# Nanobody mutations against an Actinomyces TfoX N-terminal domain-containing protein

Target sequence: MATTARTAERLARLLGPGARTRPMMGEYVLYWRDRVVGGLYDERLLLKDVAAVREAAPDAPLEEPYPGARPLRRLPLPDDEHSAGALVELLEAAWDQVPPPQRRCGKRDRGPRWSR

Starting nanobody (both chains numbered sequentially): EVQLQASGGGLVQAGGSLRLSCAASGSGGEWMPHAWYRQSPGKERELVAKSLGGVSETADSVKGRFTISNDAAKNTVDLQMNSLKPEDTAVYYCNALEPYRGGEFDDFRDVWGQGTQVTVSS

A model of the two together, with the target as the first chain:
Amino acid sequence: MATTARTAERLARLLGPGARTRPMMGEYVLYWRDRVVGGLYDERLLLKDVAAVREAAPDAPLEEPYPGARPLRRLPLPDDEHSAGALVELLEAAWDQVPPPQRRCGKRDRGPRWSR
Amino acid sequence: EVQLQASGGGLVQAGGSLRLSCAASGSGGEWMPHAWYRQSPGKERELVAKSLGGVSETADSVKGRFTISNDAAKNTVDLQMNSLKPEDTAVYYCNALEPYRGGEFDDFRDVWGQGTQVTVSS
Repeated sequence: MATTARTAERLARLLGPGARTRPMMGEYVLYWRDRVVGGLYDERLLLKDVAAVREAAPDAPLEEPYPGARPLRRLPLPDDEHSAGALVELLEAAWDQVPPPQRRCGKRDRGPRWSR
Repeated sequence: EVQLQASGGGLVQAGGSLRLSCAASGSGGEWMPHAWYRQSPGKERELVAKSLGGVSETADSVKGRFTISNDAAKNTVDLQMNSLKPEDTAVYYCNALEPYRGGEFDDFRDVWGQGTQVTVSS
């Protein structure tokens, strides 16, 4: 159902100042150097399925962050400096493969819909 | 930009019911994740119910009593609140996540409605 703030805080602490987690309806979006790289969903670390991630973790399963969403790669949450360092190296490799941040609220979409 | 308008709050006796509605307006946007939050005096805003990918979930504190649903004809998201208790007294806010671009998972803008007061007297 959800991800605790403790999990999000621990992840951000282990990854260091390049990381930021942002609350999203009981889950968290993960930013690396201001770009969205994935998130925390039901206590799972899910990363965007870019080439760097596929190469580093070819056996990582694809999982939906929530029903109907584009699948992301599930990776183990880091639990020490070694595993955190490995994840940082991966995020650095993936960084230029994810979209850059939006500088203003420019829209390419239409009014809201409650169902797809 | 998407705008949200919440309505339906009021004063009700314990054990009673209320239905809140959140209407969306504005240009752009497709389907959006949406939720209801509440905030009591002196407490942090807390998630009450959410709908992600068409799957609805409610917080444990209101499970079995509150239901989030859509009304496609009115383009609203509703929160049916039953068996209300004094501890449900709060300002209720609807929230939607407006993506900056469609398709891939990406960054988003938080959209909040103005709060609607619910007061449950004992």

Every structure and outcome here comes from computational prediction, with nothing measured in an assay.

## CDR3 and CDR1

Q: In the binder's CDR3, Tyr100 rests on target Gln102, Arg109 grazes target Arg22, and Asp110 forms a salt bridge with that arginine. Would ordering Y100Q/R109D/D110Y give me a better predicted binder?

A: No, a far worse one, with no reliable pose. Losing the ring or the salt bridge could contribute. The starting design remains the template, the best so far, on which each candidate is built.

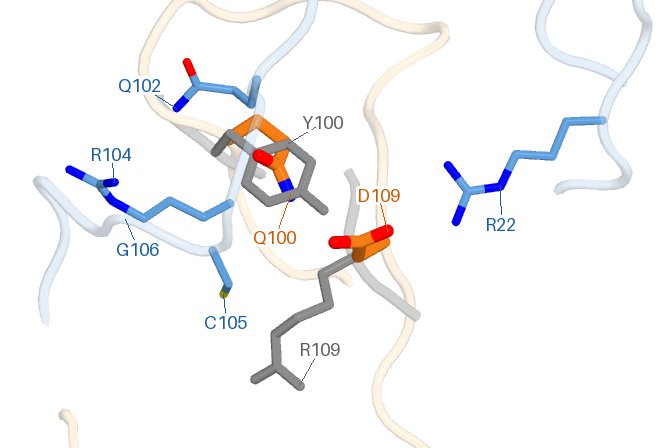
R109D and Y100Q overlaid on the template's pose near target Arg22 and Gln102, with old side chains gray, new ones orange and target residues blue. Throughout, dashed lines are the polar contacts of just the one model drawn; some don't hold up in repeat predictions, and the text doesn't count them.

Q: Binder Ala35 in CDR1 touches target Met25, Leu97 in CDR3 touches Met24 and Met25, and Tyr100 meets Gln102. Is A35F/L97Y/Y100F predicted to hurt binding?

A: Yes, severely, and no convincing complex emerges. Two added rings may crowd the methionines, though Tyr100 also loses its hydroxyl.

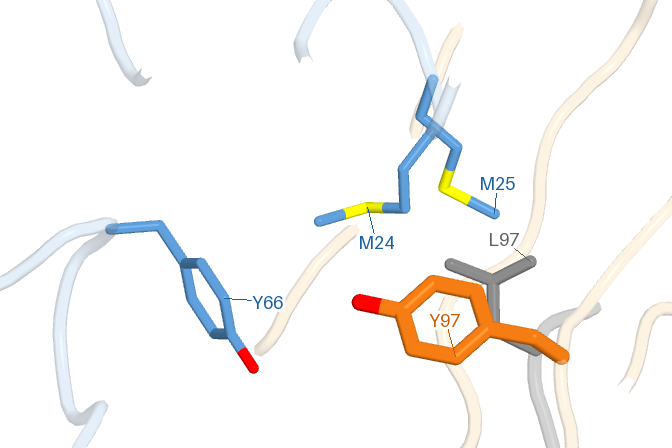
L97Y overlaid on the template's pose beside target Met24, Met25 and Tyr66.

Q: In CDR1, binder Gly28 and Glu30 only brush the target's tail around Arg110. How does G28I/E30K affect predicted affinity?

A: Not discernibly, so the template stays. Neither new residue holds a contact, and the pose shifts so that different framework residues meet the tail. These positions appear peripheral.

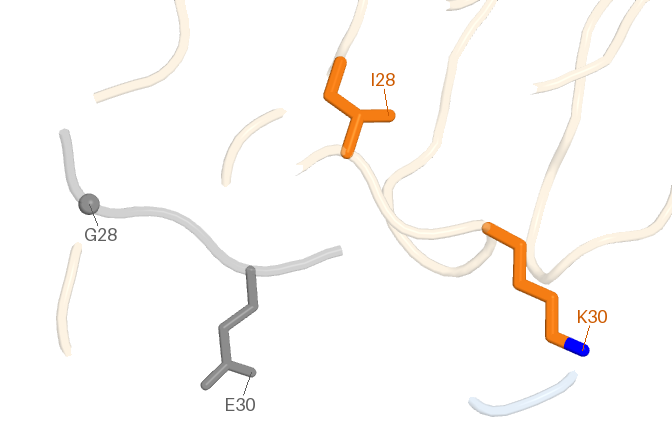
E30K and G28I, with the old binder overlaid on the new pose and no target residue close enough to draw.

Q: In CDR3, binder Glu98 has no stable partner, Glu104 pairs with target Arg70, and Phe105 lies against target Val29, Gly38 and Tyr41. Is E98K/E104D/F105N worth ordering?

A: No, it is predicted to be much worse and has no trustworthy pose. Polar asparagine may suit that hydrophobic patch poorly, but the charge reversal and shortened acid could also matter.

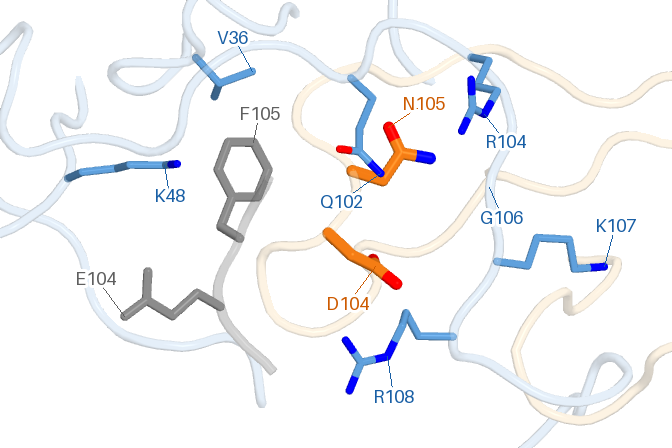
F105N and E104D overlaid on the template's pose near target Val36, Lys48 and Arg104.

## CDR2, CDR3 and the target's methionines

Q: Binder Glu57 in CDR2 contacts target Met1, while Asn95 in CDR3 hardly reaches Met25. Does E57I/N95W hurt modelled binding?

A: Yes, badly, leaving the binder without a dependable placement. Tryptophan may be too bulky at the base of CDR3, although its effect cannot be separated from that of E57I.

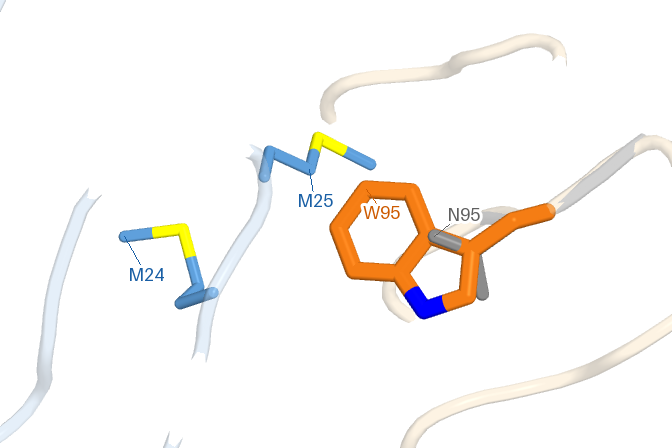
N95W overlaid on the template's pose beside target Met24 and Met25.

Q: Binder Leu52 in CDR2 leans on target Tyr66, and Leu97 on Met24 and Met25. What does L52W/L97I do to computed affinity?

A: It stays about level, and the template is unchanged. Trp52 spreads over target Met24, Met25, Glu27, Tyr41 and Tyr66, and Ile97 keeps both methionines. Binder Asp110 loses its salt bridge, which may offset the broader packing.

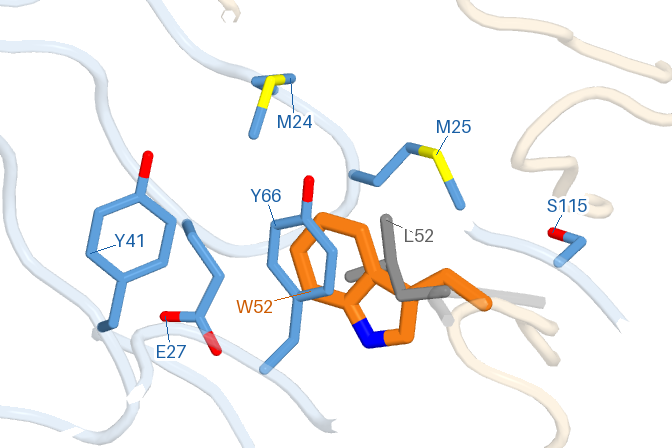
L52W among target Met24, Met25, Glu27, Tyr41 and Tyr66.

Q: Binder Gly28 skims the target's tail, Lys50 in CDR2 hydrogen-bonds to the backbone of target Met1 and Met25, and Asp106 in CDR3 pairs with target Lys48. Would G28I/K50V/D106R give me a better binder?

A: No, the prediction is far worse, with no credible pose. Since G28I was tolerated earlier, suspicion falls on valine, whose side chain cannot hydrogen-bond, and arginine, which would repel target Lys48.

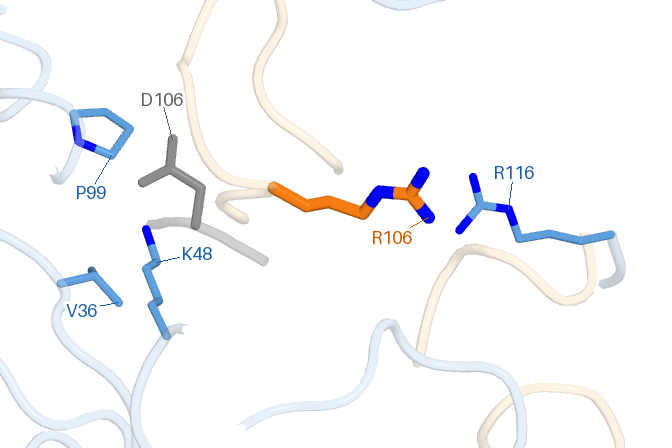
D106R overlaid on the template's pose near target Val36 and Lys48.

Q: Binder Lys50 holds the target backbone, while Phe108 in CDR3 covers target Arg22, Met24 and Val29 and hydrogen-bonds to Arg22 through its own backbone. Is K50E/F108D expected to hurt binding?

A: Yes, greatly, and the complex no longer forms convincingly. Glutamate cannot replace lysine as a hydrogen-bond donor, and aspartate puts charge on a largely nonpolar surface. Either could be responsible.

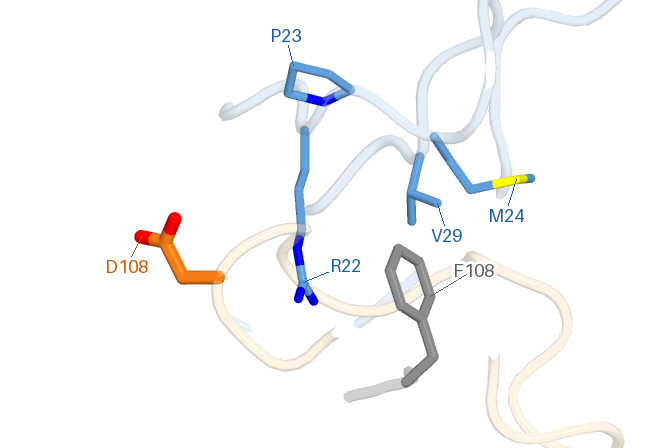
F108D overlaid on the template's pose against target Arg22, Met24 and Val29.

Q: Binder Thr58 in CDR2 makes no lasting target contact, and Tyr100 touches target Gln102. How does predicted affinity respond to T58G/Y100F?

A: It falls sharply, and the pose becomes uncertain. The contacts do not explain so large a drop. The tyrosine hydroxyl may matter, or glycine may loosen the strand following CDR2.

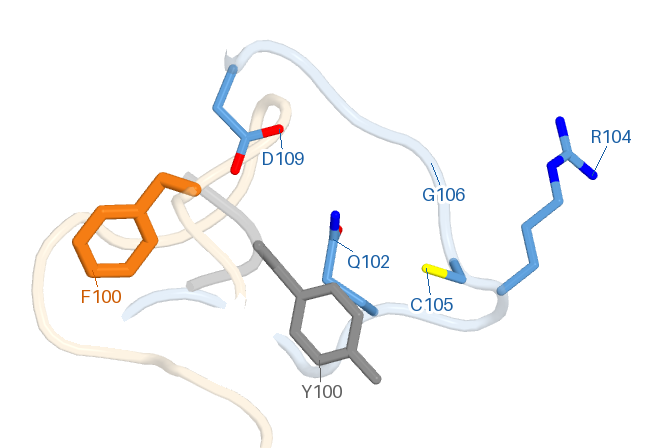
Y100F overlaid on the template's pose near target Gln102 and Arg104.

Q: Binder Leu52 meets target Tyr66, and Leu97 meets Met24 and Met25. Would ordering L52I/L97V give me a better binder?

A: Yes, a better one by prediction, and it becomes the template. Ile52 reaches target Met25 as well as Tyr66, while Val97 retains both methionines. Binder Tyr37 gains a hydrogen bond to the Met25 backbone, and binder Glu104 gains one to the backbone of target Arg70. Together, these compact, branched side chains may let the methionines seat more closely.

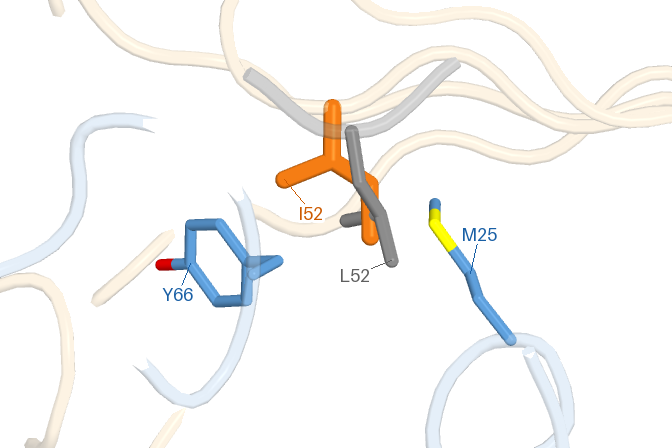
L52I beside target Met25 and Tyr66.

## The loops around target Met24 and Tyr66

Q: In the template's CDR3, Pro99 has no steady partner, while Phe105 now lies on target Pro65, Arg70 and Leu72, its backbone bonded to Lys48. Does P99F/F105P hurt predicted binding?

A: No, it helps, and both mutations enter the template. Phe99 reaches target Met24, Pro105 settles on target Tyr41 and Pro65, and binder Asp106 regains its salt bridge to Lys48, although Glu104 loses contacts. The pair plausibly adds nonpolar cover while reshaping the loop.

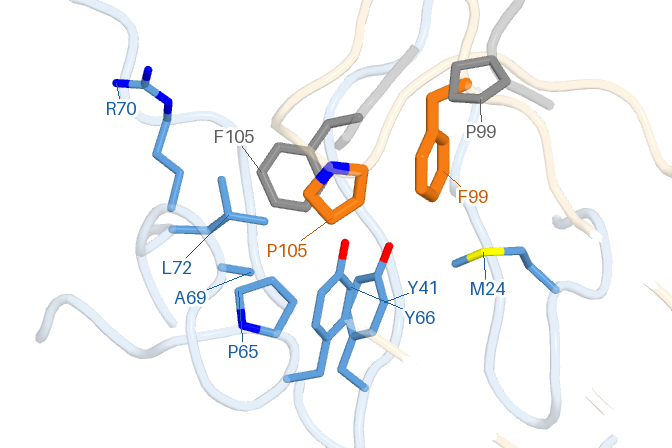
F105P and P99F near target Met24, Tyr41, Pro65 and Tyr66.

Q: Binder Ile52 contacts target Met25 and Tyr66, and Val97 contacts Met24 and Met25. What is the effect of I52F/V97I on modelled affinity?

A: It decreases, so the template stands. Phe52 adds target Met24 and Ile97 keeps its partners, but binder Pro105 leaves target Tyr41. As with L52W/L97I, touching more residues brings no benefit, perhaps because the bulk disturbs neighbouring packing.

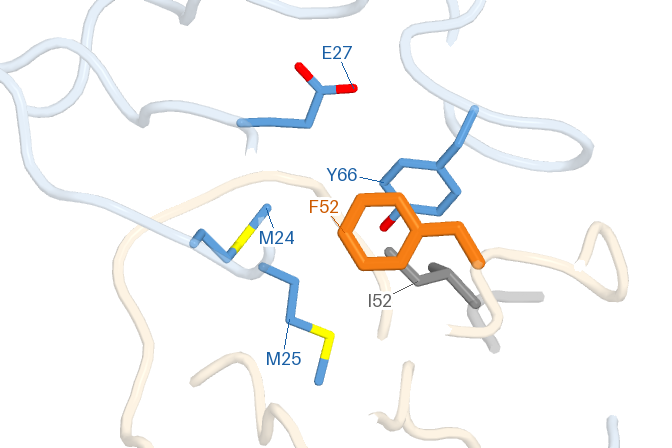
I52F near target Met24, Met25, Glu27 and Tyr66.

Q: In CDR1, binder Met32 shares a backbone hydrogen bond with target Ser115 and Pro33 touches Met25, while Glu104 in CDR3 now only grazes target Arg70. Should I order M32N/P33G/E104G?

A: Yes, it is predicted to bind better and becomes the template. Asn32 holds no contact and both glycines touch the target only lightly. Binder Leu47 gains target Met1, while Glu57 loses a hydrogen bond there. These contacts do not explain the gain, though glycine may let the loops relax.

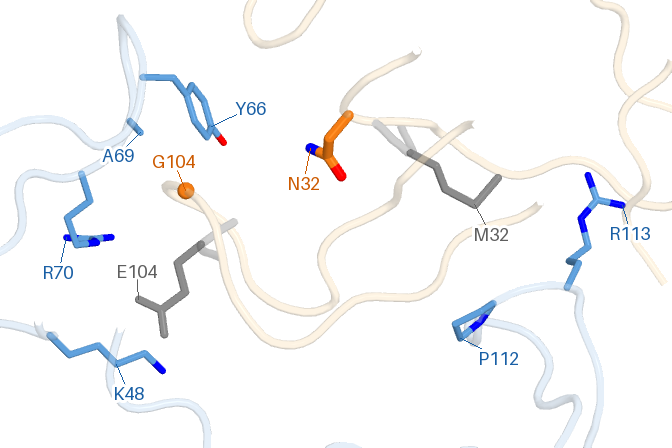
E104G and M32N near target Tyr66, Arg70, Pro112 and Arg113.

## CDR3 along the target's strands and loops

Q: Binder Tyr100 lies against target Gln102 and Arg104, and Phe108 against Arg22, Met24 and Val29. Does Y100F/F108M hurt computed binding?

A: Yes, heavily. Phe100 has no stable contact, and Met108 touches target Met24 and Tyr66 but gives up Arg22 and Val29. Binder Phe99 also leaves Met24. Both original side chains may be needed to hold CDR3 in place.

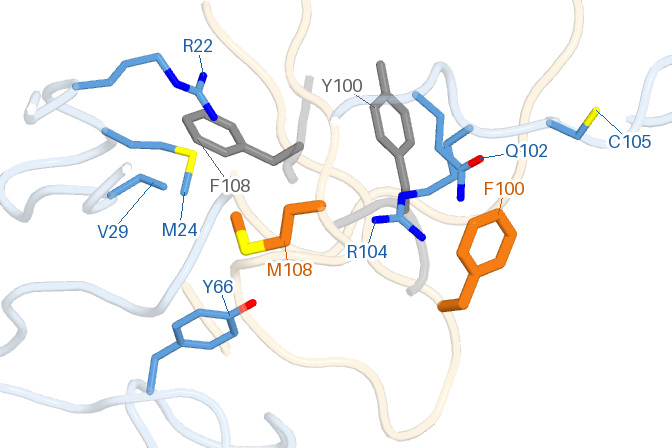
F108M and Y100F near target Arg22, Met24, Val29, Gln102 and Arg104.

Q: Binder Gly28 is free of the target, Asp106 pairs with target Lys48, and Asp110 now barely reaches Arg22. How does G28E/D106E/D110L change predicted affinity?

A: It drops steeply, and the pose moves. Glu28 finds no partner, Leu110 brushes target Pro23 and Met25, and Glu106 merely skims target Val36. The salt bridge vanishes despite the retained charge, suggesting that side-chain length matters at 106.

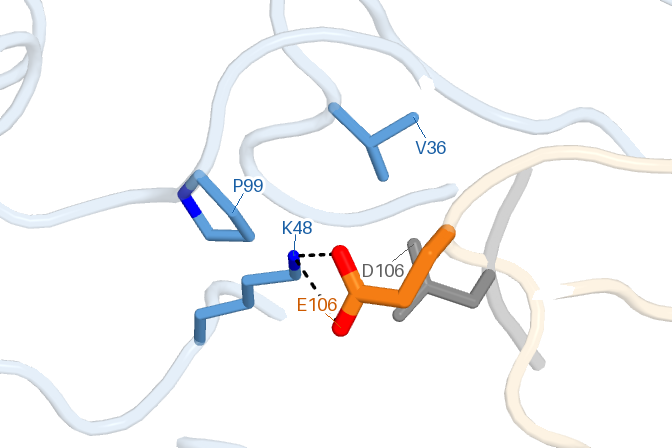
D106E near target Val36, Lys48 and Pro99.

Q: Binder Phe99 covers target Met24 and Tyr66, and Asp106 bridges to Lys48. Would ordering F99I/D106M improve on the template?

A: No, the predicted binder is far worse. Ile99 keeps both partners, but Met106 trades the salt bridge for contact with target Pro65, and binder Arg101 releases target Pro99, Pro100 and Gln102. Losing the charge pair may unsettle the loop, though isoleucine could contribute.

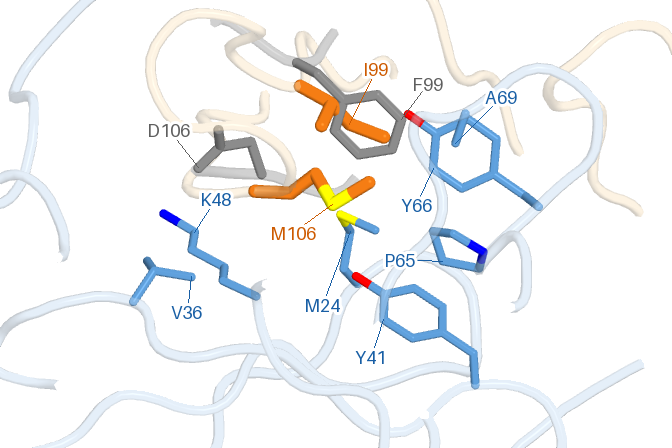
D106M and F99I near target Met24, Lys48, Pro65 and Tyr66.

Q: Binder Ser27 in CDR1 has no regular contact, Gly102 in CDR3 brushes target Arg70, and Phe108 sits on Arg22, Met24 and Val29. Is S27Y/G102Q/F108S predicted to hurt binding?

A: Yes, by a wide margin. Tyr27 and Gln102 in the binder add nothing, Ser108 scarcely reaches target Arg22, and other CDR3 contacts slip. Removing the ring at 108 is the likeliest cause, consistent with the aspartate and methionine candidates.

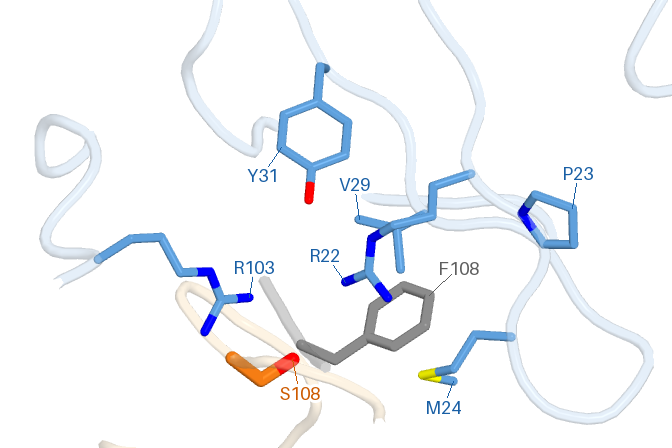
F108S near target Arg22, Met24, Val29 and Tyr31.

Q: Binder Ser51 in CDR2 grazes target Met25, Phe99 covers Met24 and Tyr66, and Gly103 in CDR3 shares a backbone hydrogen bond with target Arg70. What does S51V/F99M/G103Y do to expected affinity?

A: It decreases, and the template is kept. Val51 and Met99 retain the old contacts, but the backbone of Tyr103 bonds to target Tyr66 instead, and binder Lys50 loses its bond to target Met1. Glycine may be what allows the close approach to Arg70.

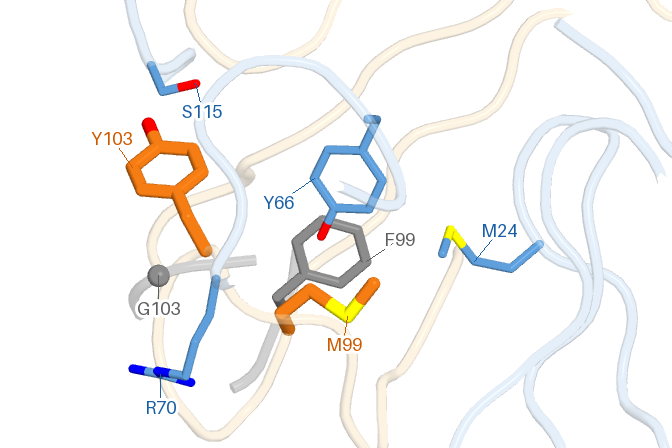
G103Y and F99M near target Met24, Tyr66 and Arg70.

## What this target wants from a binder

The best design carries M32N/P33G/L52I/L97V/P99F/E104G/F105P. It is predicted to bind far better than the start, with a confidently modelled interface.

Final sequence: EVQLQASGGGLVQAGGSLRLSCAASGSGGEWNGHAWYRQSPGKERELVAKSIGGVSETADSVKGRFTISNDAAKNTVDLQMNSLKPEDTAVYYCNAVEFYRGGGPDDFRDVWGQGTQVTVSS

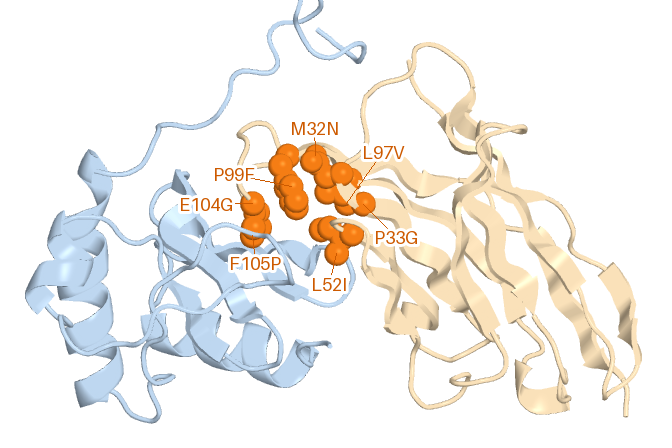
The final complex, with the target pale blue, the binder pale orange and side chains that differ from the start as orange spheres.

The predictions favor close nonpolar packing around target Met24, Met25 and Tyr66, supplied by a small Ala35, branched Ile52 and Val97, and aromatic Phe99. Binder Phe108 covers target Arg22, Met24 and Val29, while Pro105 fits against target Tyr41, Pro65 and Tyr66.

Polar contacts surround this core. Binder Lys50 bonds to the backbone of target Met1 and Met25 and pairs with Glu27. Binder Asp106 pairs with target Lys48, and Asp107 with Arg22. Binder Tyr100 and Arg101 hold the target loop around Gln102, and Gly103 meets the backbone of target Arg70.

The predictions discourage replacing Lys50, Tyr100, Asp106 or Phe108, even conservatively at the last three, and give no support to adding bulk at 35, 52, 95, 97 or 103. Because every candidate combines mutations, these single-position preferences remain inferences.